# Mutating a minibinder against holo-[acyl-carrier-protein] synthase

The target was holo-[acyl-carrier-protein] synthase from Actinomycetota.

Target sequence: MRPERAPGPATGRHPGPPGPRVLIGTDLVGTERVERLLDGRPELARRVFTERELAYCAGRTGRTHDHLAARFAAKEAVMKALGTGVSAGVDWTHIEVVNRRDGRPRLRLHGRAAELAHRRHLRQAEVSLTHTAGLALAHVVLVCAAGDDGTDPAP

Starting binder: DFEKLRKEAIKAAKQLLKLAKEGKVDKKAEKLAKRVYKELKSGKSSEEETKQMYNAIIIALVRAPN

The two are predicted to dock like this:
Amino acid sequence: MRPERAPGPATGRHPGPPGPRVLIGTDLVGTERVERLLDGRPELARRVFTERELAYCAGRTGRTHDHLAARFAAKEAVMKALGTGVSAGVDWTHIEVVNRRDGRPRLRLHGRAAELAHRRHLRQAEVSLTHTAGLALAHVVLVCAAGDDGTDPAP
Amino acid sequence: DFEKLRKEAIKAAKQLLKLAKEGKVDKKAEKLAKRVYKELKSGKSSEEETKQMYNAIIIALVRAPN
């Protein structure tokens, strides 16, 4: 006879879940390459960027393509952190950079990217953007809770 | 519009192929450009396959040189 509270094969208690998992993605994009890609191609711009992103970057007169390149890098960095890519049914517009009223960038996930993040138990997503000397850099940090049934996301 | 997507994907693949012929992209991007251009021109790819190939070409076009 086993006590109801004994550890072991009973379903009443098992080891606590592992601690939070941190996923990181970084990407570096050439700003001139993005400018050349988008030149004369508004349909392509709308495939990669949301209307909100395009409007924000257009307001950065003189540095529009620096800001667009940073957002491209952010989208790629998120996909790297999630272990996915556009080849896995994720669209670039599923990953949106929005700016708070204080100007800080924030991530919004939609569609397939949001589904993948949900499956990984995403709790917090942070992004940092910079551009200098013809390059745009994005760092993404995702904080995910561990799985409750002992199933962990594979790296 | 699916036909418009295919036409734009072919245009992008041609641009990547041009860069490859000029030696401005690595061998991996060159192989990608050749395969995707051929497959898009055949007209046999599904809408989802066409979208995926287009996205791969876009990434290759914006990647900074090494």
């Amino acid at each position: 006879m086993r006590p109801e509270r004994a550890p072991g094969p009973a379903t009443g208690r098992h080891p606590g879940p592992p601690g939070p998992r941190v996923l990181i993605g970084t990407d570096l994009v050439g700003t001139e390459r993005v400018e050349r890609l988008l030149d004369g191609r508004p349909e392509l711009a709308r495939r990669v960027f949301t209307e909100r992103e395009l409007a924000y970057c257009a307001g950065r007169t003189g540095r529009t393509h620096d800001h667009l390149a940073a957002r491209f890098a952010a989208k790629e960095a998120v996909m790297k952190a999630l272990g996915t890519g556009v080849s896995a049914g994720v669209d670039w517009t599923h990953i949106e950079v929005v700016n708070r009223r204080d100007g800080r960038p924030r991530l919004r996930l939609h569609g397939r990217a949001a589904e993948l993040a949900h499956r990984r138990h995403l709790r917090q997503a942070e992004v940092s953007l910079t551009h200098t000397a013809g390059l745009a850099l994005a760092h993404v940090v995702l904080v995910c809770a561990a799985g409750d049934d002992g199933t962990d996301p594979a790296p | 519009d699916f036909e418009k997507l295919r036409k734009e994907a072919i245009k992008a693949a041609k641009q990547l192929l041009k860069l490859a012929k000029e030696g401005k992209v690595d061998k991996k991007a060159e192989k990608l450009a050749k395969r995707v251009y051929k497959e898009l021109k055949s007209g046999k790819s599904s809408e989802e396959e066409t979208k995926q190939m287009y996205n791969a070409i876009i990434i290759a076009l914006v990647r900074a040189p090494n």

Every structure and every effect on binding described here came from computation, not experiment.

1. Predicted binding for the Q52R variant was about level with the starting design, which remained the best design so far. In the binder's third helix, Gln52 had rested against target Ser87 and hydrogen-bonded to its backbone, whereas arginine only grazed it. Other contacts shifted, including a new salt bridge from binder Arg63 to target Glu76, and may have compensated.

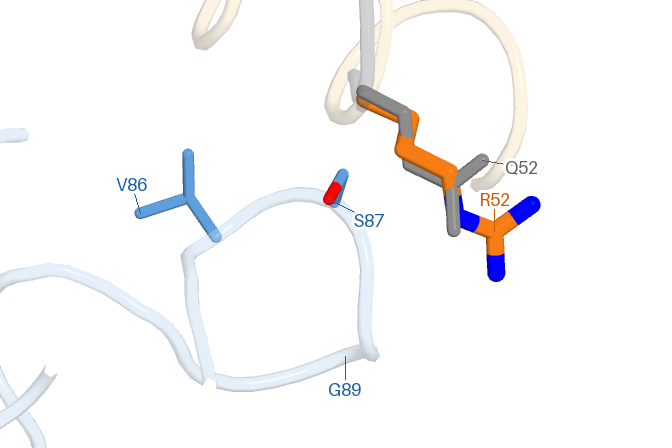
Q52R near target Val86, Ser87 and Gly89, with the old side chain gray, the new one orange and target residues blue. Here and below, any dashes link polar atoms that lie close in one sampled model; the text goes by what most predictions agree on, which may be fewer bonds.

2. For K11V+N55M+P65G, the computed verdict was a large loss. Binder Asn55 had hydrogen-bonded to target Arg47 and packed against Val86 and Trp92, and methionine lacks its polar amide. Binder Lys11 had sat near the like-charged target Arg41, and Pro65 had brushed target Arg33. The variant could not be placed reliably, so blame could not be assigned.

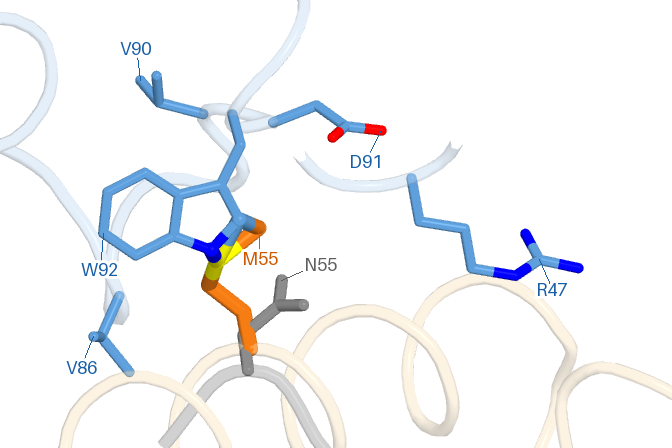
N55M among target Arg47, Val86, Asp91 and Trp92.

3. Swapped into the best design so far, Q52Y+P65R was predicted to impair binding. Tyrosine replaced the glutamine that bonded to target Ser87, and a positive charge entered the binder's terminal loop near target Arg33. Repulsion there was plausible, but the model gave no dependable arrangement to check.

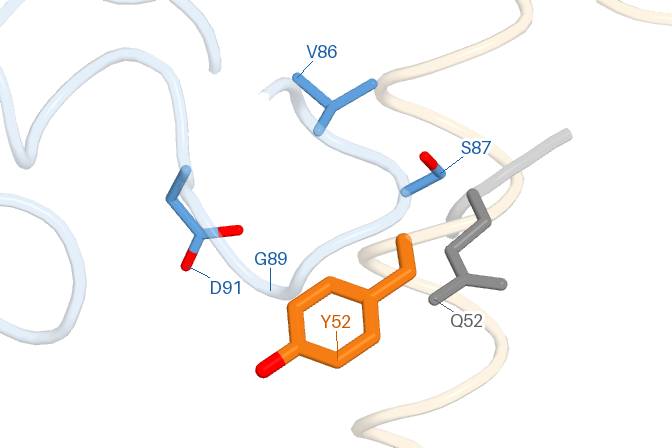
Q52Y near target Val86, Ser87 and Asp91.

4. With I58M, the complex was expected to form far less readily. Binder Ile58, in the third helix, had nestled against target Leu44, Phe72 and Trp92. Methionine is also hydrophobic, but longer, unbranched and more flexible. Although its position was uncertain, this lone mutation suggested that shape mattered here as well as greasiness.

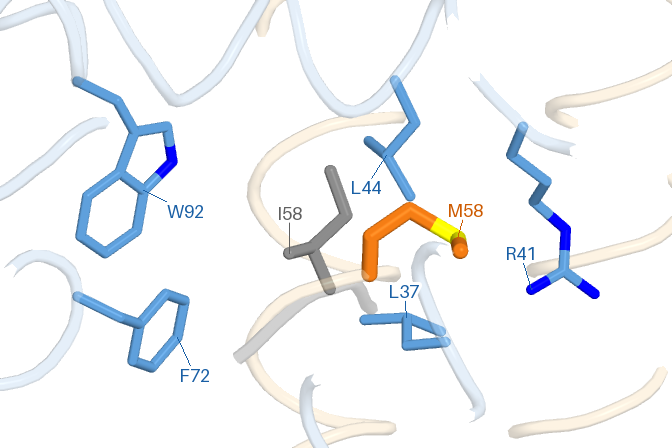
I58M among target Leu37, Leu44, Phe72 and Trp92.

5. L61K+A64M+P65R left the binder's modelled hold much looser. Binder Leu61 had packed against target Leu37, with its backbone bonded to Arg33, while binder Ala64 had no stable partner. Adding two positive charges near a target arginine may have hurt, though no trustworthy complex emerged.

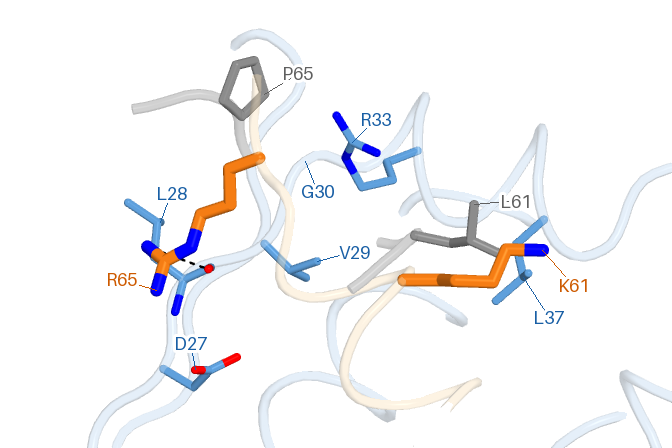
P65R and L61K near target Val29, Arg33 and Leu37.

6. Predicted binding for Y54W+N55D was weaker than for the best design so far. Binder Trp54 lay against target Leu44 and Arg47, as tyrosine had. Binder Asp55 gained a salt bridge to target Arg47 and a hydrogen bond to Trp92, but also sat near the negative Asp91. That repulsion may have outweighed the gains, though the bulkier Trp54 could also have contributed.

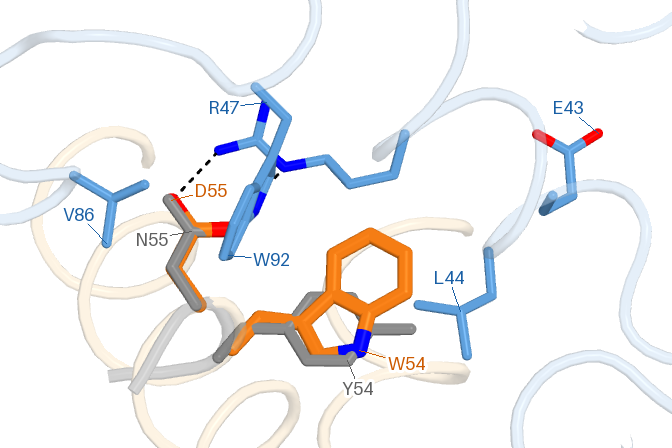
N55D and Y54W beside target Leu44, Arg47, Val86 and Trp92.

7. The computed verdict on K51I+Y54W+R63M was a heavy loss. Isoleucine could not keep binder Lys51's salt bridge to target Asp91, tryptophan again enlarged position 54, and methionine replaced an arginine that only skimmed target Arg33. The lost charge pair was one suspect, but the binder's placement was too uncertain to say more.

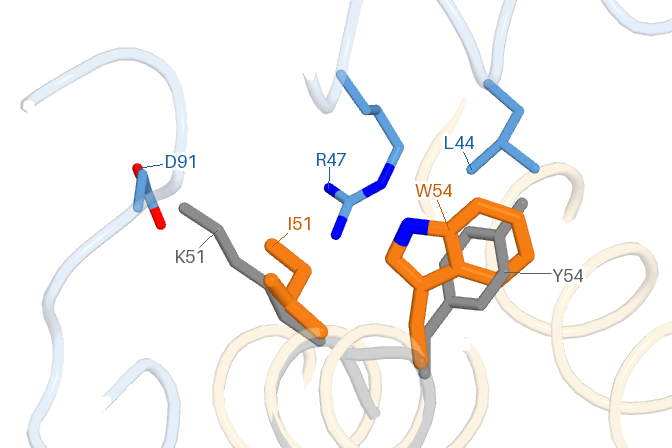
Y54W and K51I, laid onto the earlier design's pose, beside target Leu44, Arg47 and Asp91.

8. Introduced alone, N55E was predicted to weaken binding, and it yielded no reliable geometry. Like aspartate before it, glutamate brought a negative charge to a site flanked by both Arg47 and Asp91 of the target. A small neutral amide probably suited those mixed surroundings better.

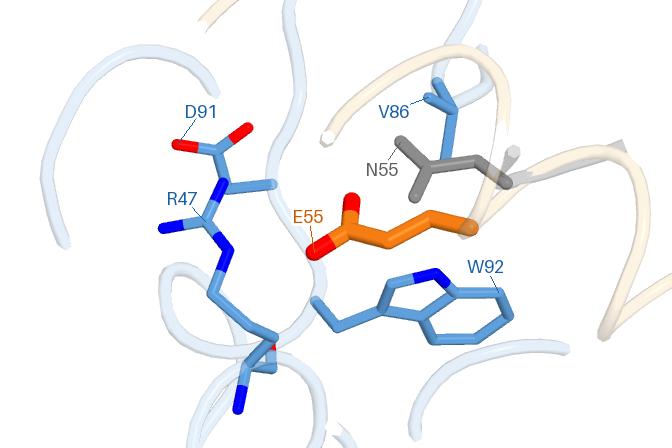
N55E among target Arg47, Val86, Asp91 and Trp92.

9. With L61R+V62I+P65F, the complex was expected to form much less readily. Binder Val62 had fitted among target Arg33, Val34, Leu37 and Phe72. Isoleucine added bulk there, arginine put charge where binder Leu61 had met target Leu37, and phenylalanine enlarged the loop. Without a credible structure, their effects could not be separated.

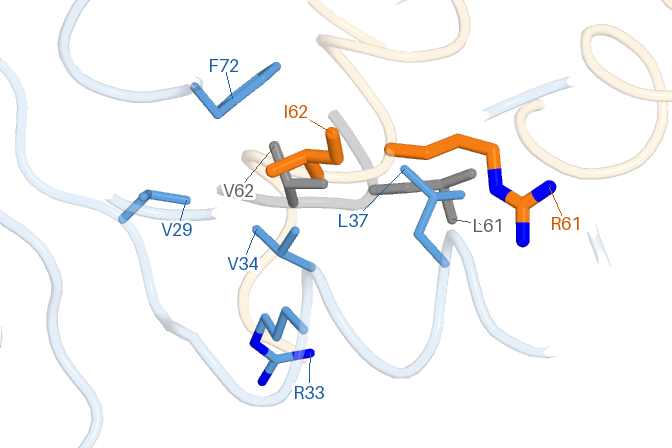
V62I and L61R near target Arg33, Val34, Leu37 and Phe72.

10. Q52D+I58L+L61R loosened the predicted hold. Aspartate shortened the side chain that reached target Ser87, leucine moved the branch point of the one facing target Phe72 and Trp92, and position 61 again became charged. Disturbed hydrophobic packing was a reasonable guess, but the model did not settle on a placement.

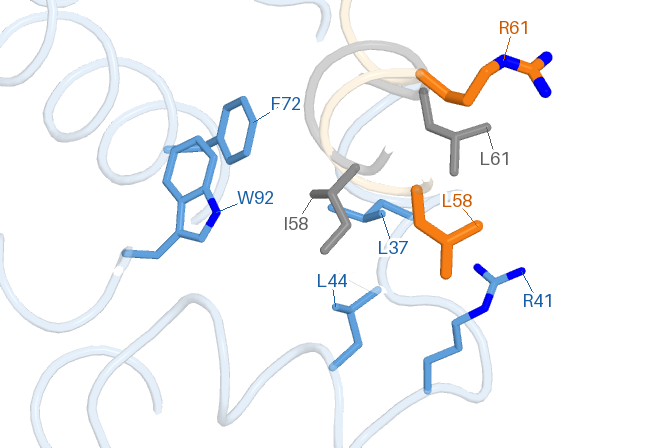
I58L and L61R near target Leu37, Leu44, Phe72 and Trp92.

11. Computed binding for P65V was far weaker than for the best design so far, with no convincing complex. Binder Pro65 had hardly touched target Arg33, so its contacts did not explain the drop. Proline restricts the backbone and may have held the terminal loop in a useful shape.

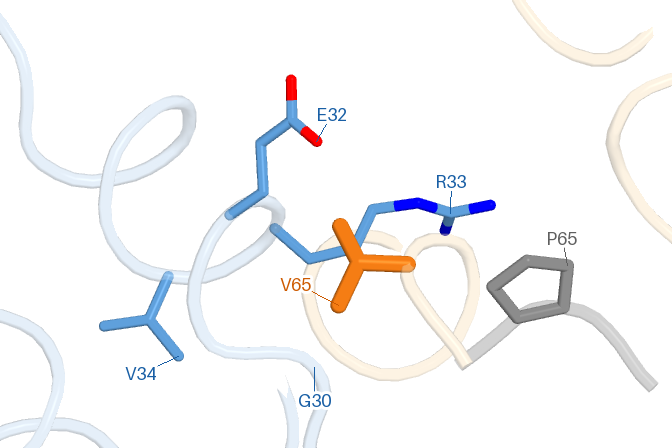
P65V, laid onto the earlier design's pose, near target Glu32, Arg33 and Val34.

12. For E48D+P65G, the predicted verdict was a loss. Binder Asp48 gave up glutamate's faint contact with target Gly89, and Gly65 brushed target Arg33 as proline had. Binder Ile58 exchanged target Phe72 for Val48, while Ile59 picked up target Val86. A floppier loop may have contributed, though the mutations were not separated.

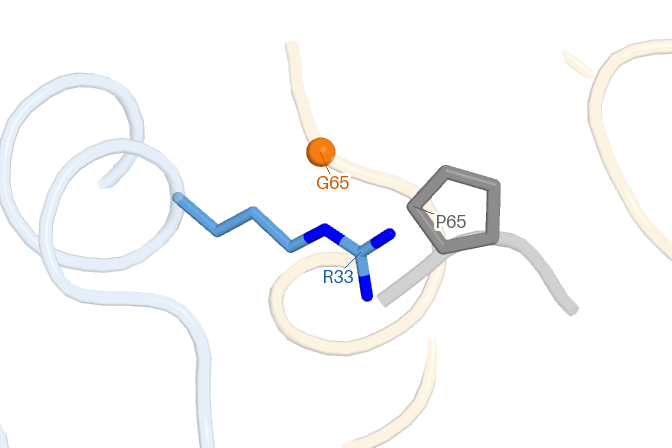
P65G near target Arg33, with the old binder laid onto the new pose.

13. Swapped in, L61I+R63Y was predicted to boost binding greatly, and this variant became the best design so far. Where binder Arg63 had made only glancing contact, tyrosine hydrogen-bonded to target Asp27 and packed against Val29, Phe72 and Glu76. A ring with a polar tip plausibly suited this partly greasy, partly acidic patch. Binder Ile61 moved from target Leu37 to Arg36, which Gln15 and Leu19 of the binder's first helix also reached. Tyr63 offered the clearer explanation, but neither mutation was tested alone.

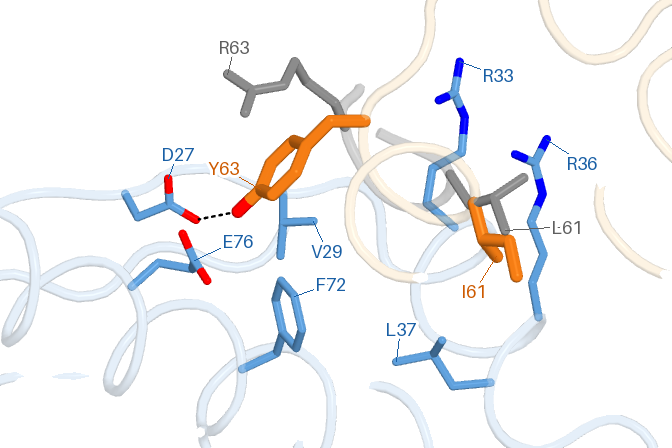
R63Y and L61I among target Asp27, Val29, Arg36, Leu37, Phe72 and Glu76.

14. With N55Y+V62I added, the complex was expected to form less readily. Binder Tyr55 still touched target Val86 and Trp92, but hydrogen-bonded to Asp91 instead of Arg47. Binder Ile62 kept valine's contacts. The lost bond or the extra bulk at either position may have been the cost.

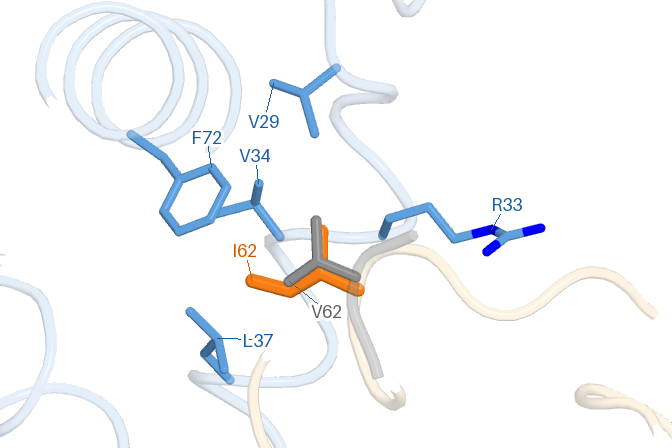
V62I among target Arg33, Val34, Leu37 and Phe72.

15. E8D+Q15F+L19E, all in the first helix, tightened the modelled hold and was carried forward. Binder Phe15 traded glutamine's hydrogen bonds for packing against target Arg36 and Arg41, whose flat charged groups can pair well with aromatic rings. Binder Glu19 added a salt bridge to target Arg36. Binder Asp8 stayed against target Glu43 despite their like charges, and binder Lys11 now paired with that glutamate. Better matching of the arginines probably helped, though the credit belonged to the set.

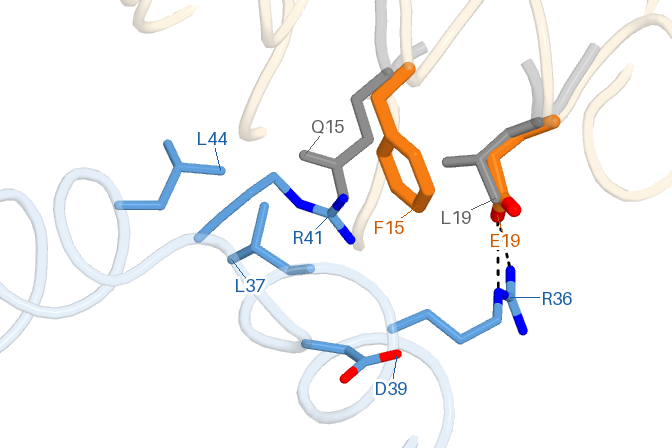
Q15F and L19E beside target Arg36, Asp39 and Arg41.

16. Predicted binding for N55A+I58H fell far below the best design so far. Alanine lost binder Asn55's bond to target Arg47 and its packing against Val86 and Trp92. The more polar histidine only grazed the target where binder Ile58 had packed against Leu37, Leu44, Arg47, Phe72 and Trp92. The binder shifted position, apparently for want of these central anchors.

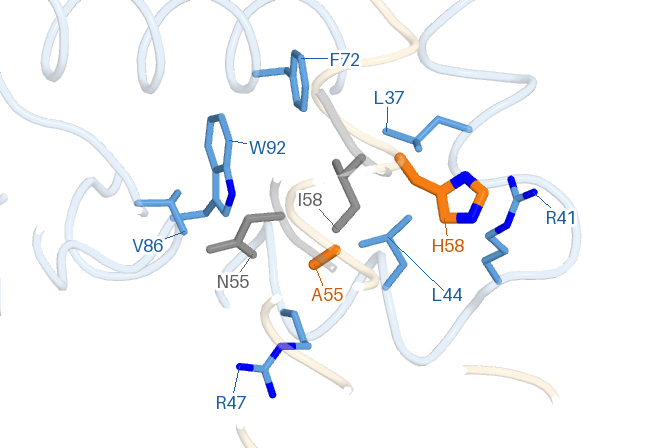
I58H and N55A among target Leu44, Arg47, Phe72, Val86 and Trp92.

17. The computed verdict on L5A+V62T was a steep loss. Binder Thr62 kept valine's backbone bond to target Arg33 and its packing against Phe72, while Ala5 lost only a faint touch on target Arg47. The contacts explained little. Burying a hydroxyl may have been costly, or trimming Leu5 may have loosened the binder's own fold.

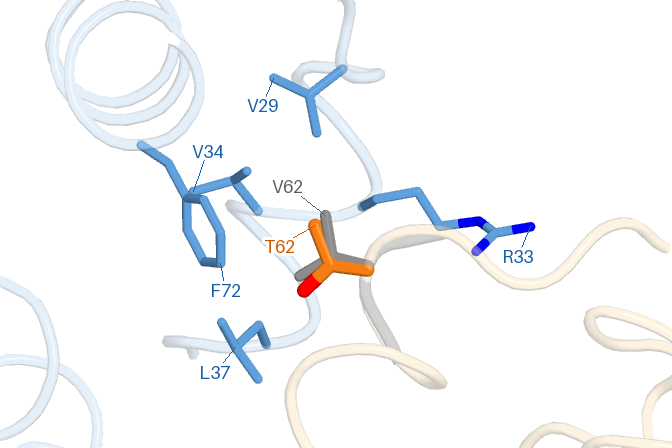
V62T among target Val29, Arg33, Leu37 and Phe72.

18. Swapped into the best design so far, I59R left predicted binding essentially unchanged and was not kept. Binder Arg59 packed against target Trp92, as isoleucine had, and added a salt bridge to Glu76, while binder Gln52 lost contact with target Ser87. Arginine's long carbon stem seemed an adequate substitute, but the charge pair brought no net gain.

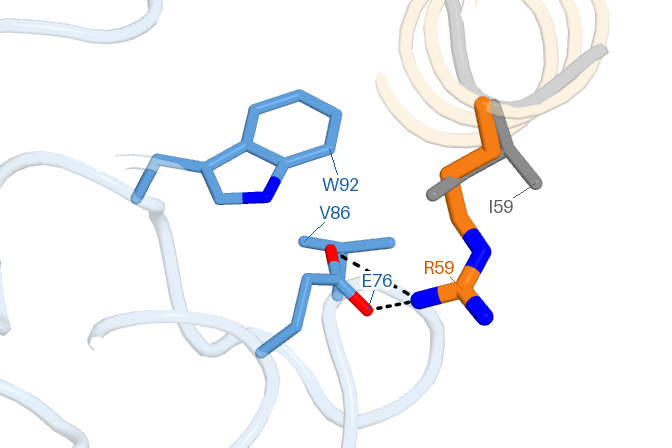
I59R beside target Glu76, Val86 and Trp92.

19. With K24R, the complex was expected to form more readily, and the mutation was kept. Like lysine, this binder loop arginine made a backbone hydrogen bond with target Arg33 and lay against the like-charged Arg36. These unchanged contacts did not explain the gain, although arginines can stack face to face despite their charge.

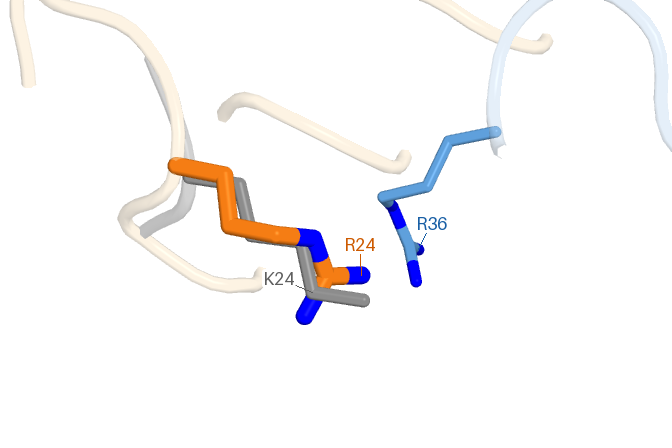
K24R beside target Arg36.

The best design overall carried E8D+Q15F+L19E+K24R+L61I+R63Y. It was predicted to bind far better than the start, with a confidently modelled interface.

Final binder: DFEKLRKDAIKAAKFLLKEAKEGRVDKKAEKLAKRVYKELKSGKSSEEETKQMYNAIIIAIVYAPN

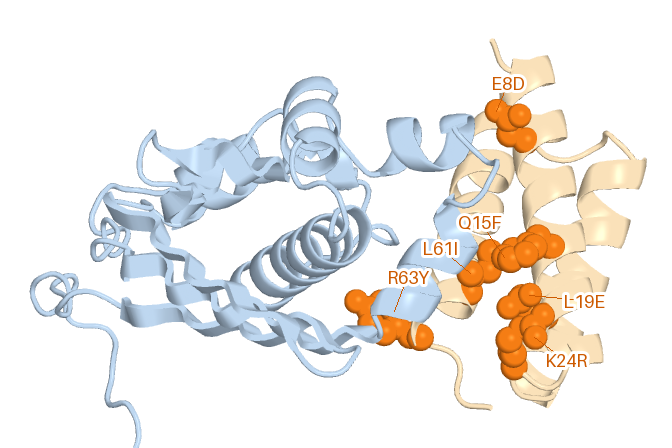
The whole final complex, with the target pale blue, the binder pale orange and side chains that differ from the start as orange spheres.

The predictions favored an interface centred on the binder's third helix: isoleucine at 58 against target Leu37, Leu44, Phe72 and Trp92, a small neutral asparagine at 55 bonding to target Arg47, and valine at 62 against target Phe72. Tyrosine at 63, reaching target Asp27, arrived with isoleucine at 61 in the largest gain. Binder Lys51 paired with target Asp91 and Tyr54 covered target Leu44 and Arg47, while positions 52 and 59 tolerated arginine.

Around target Arg36 and Arg41, the predictions favored an aromatic ring at binder position 15 together with an acid at 19, and arginine over lysine at 24. They disfavored every variant that replaced binder Asn55, Ile58, Val62 or Pro65, or put a positive charge at 61, although only N55E, I58M and P65V were tested alone. An added salt bridge did not by itself ensure better predicted binding.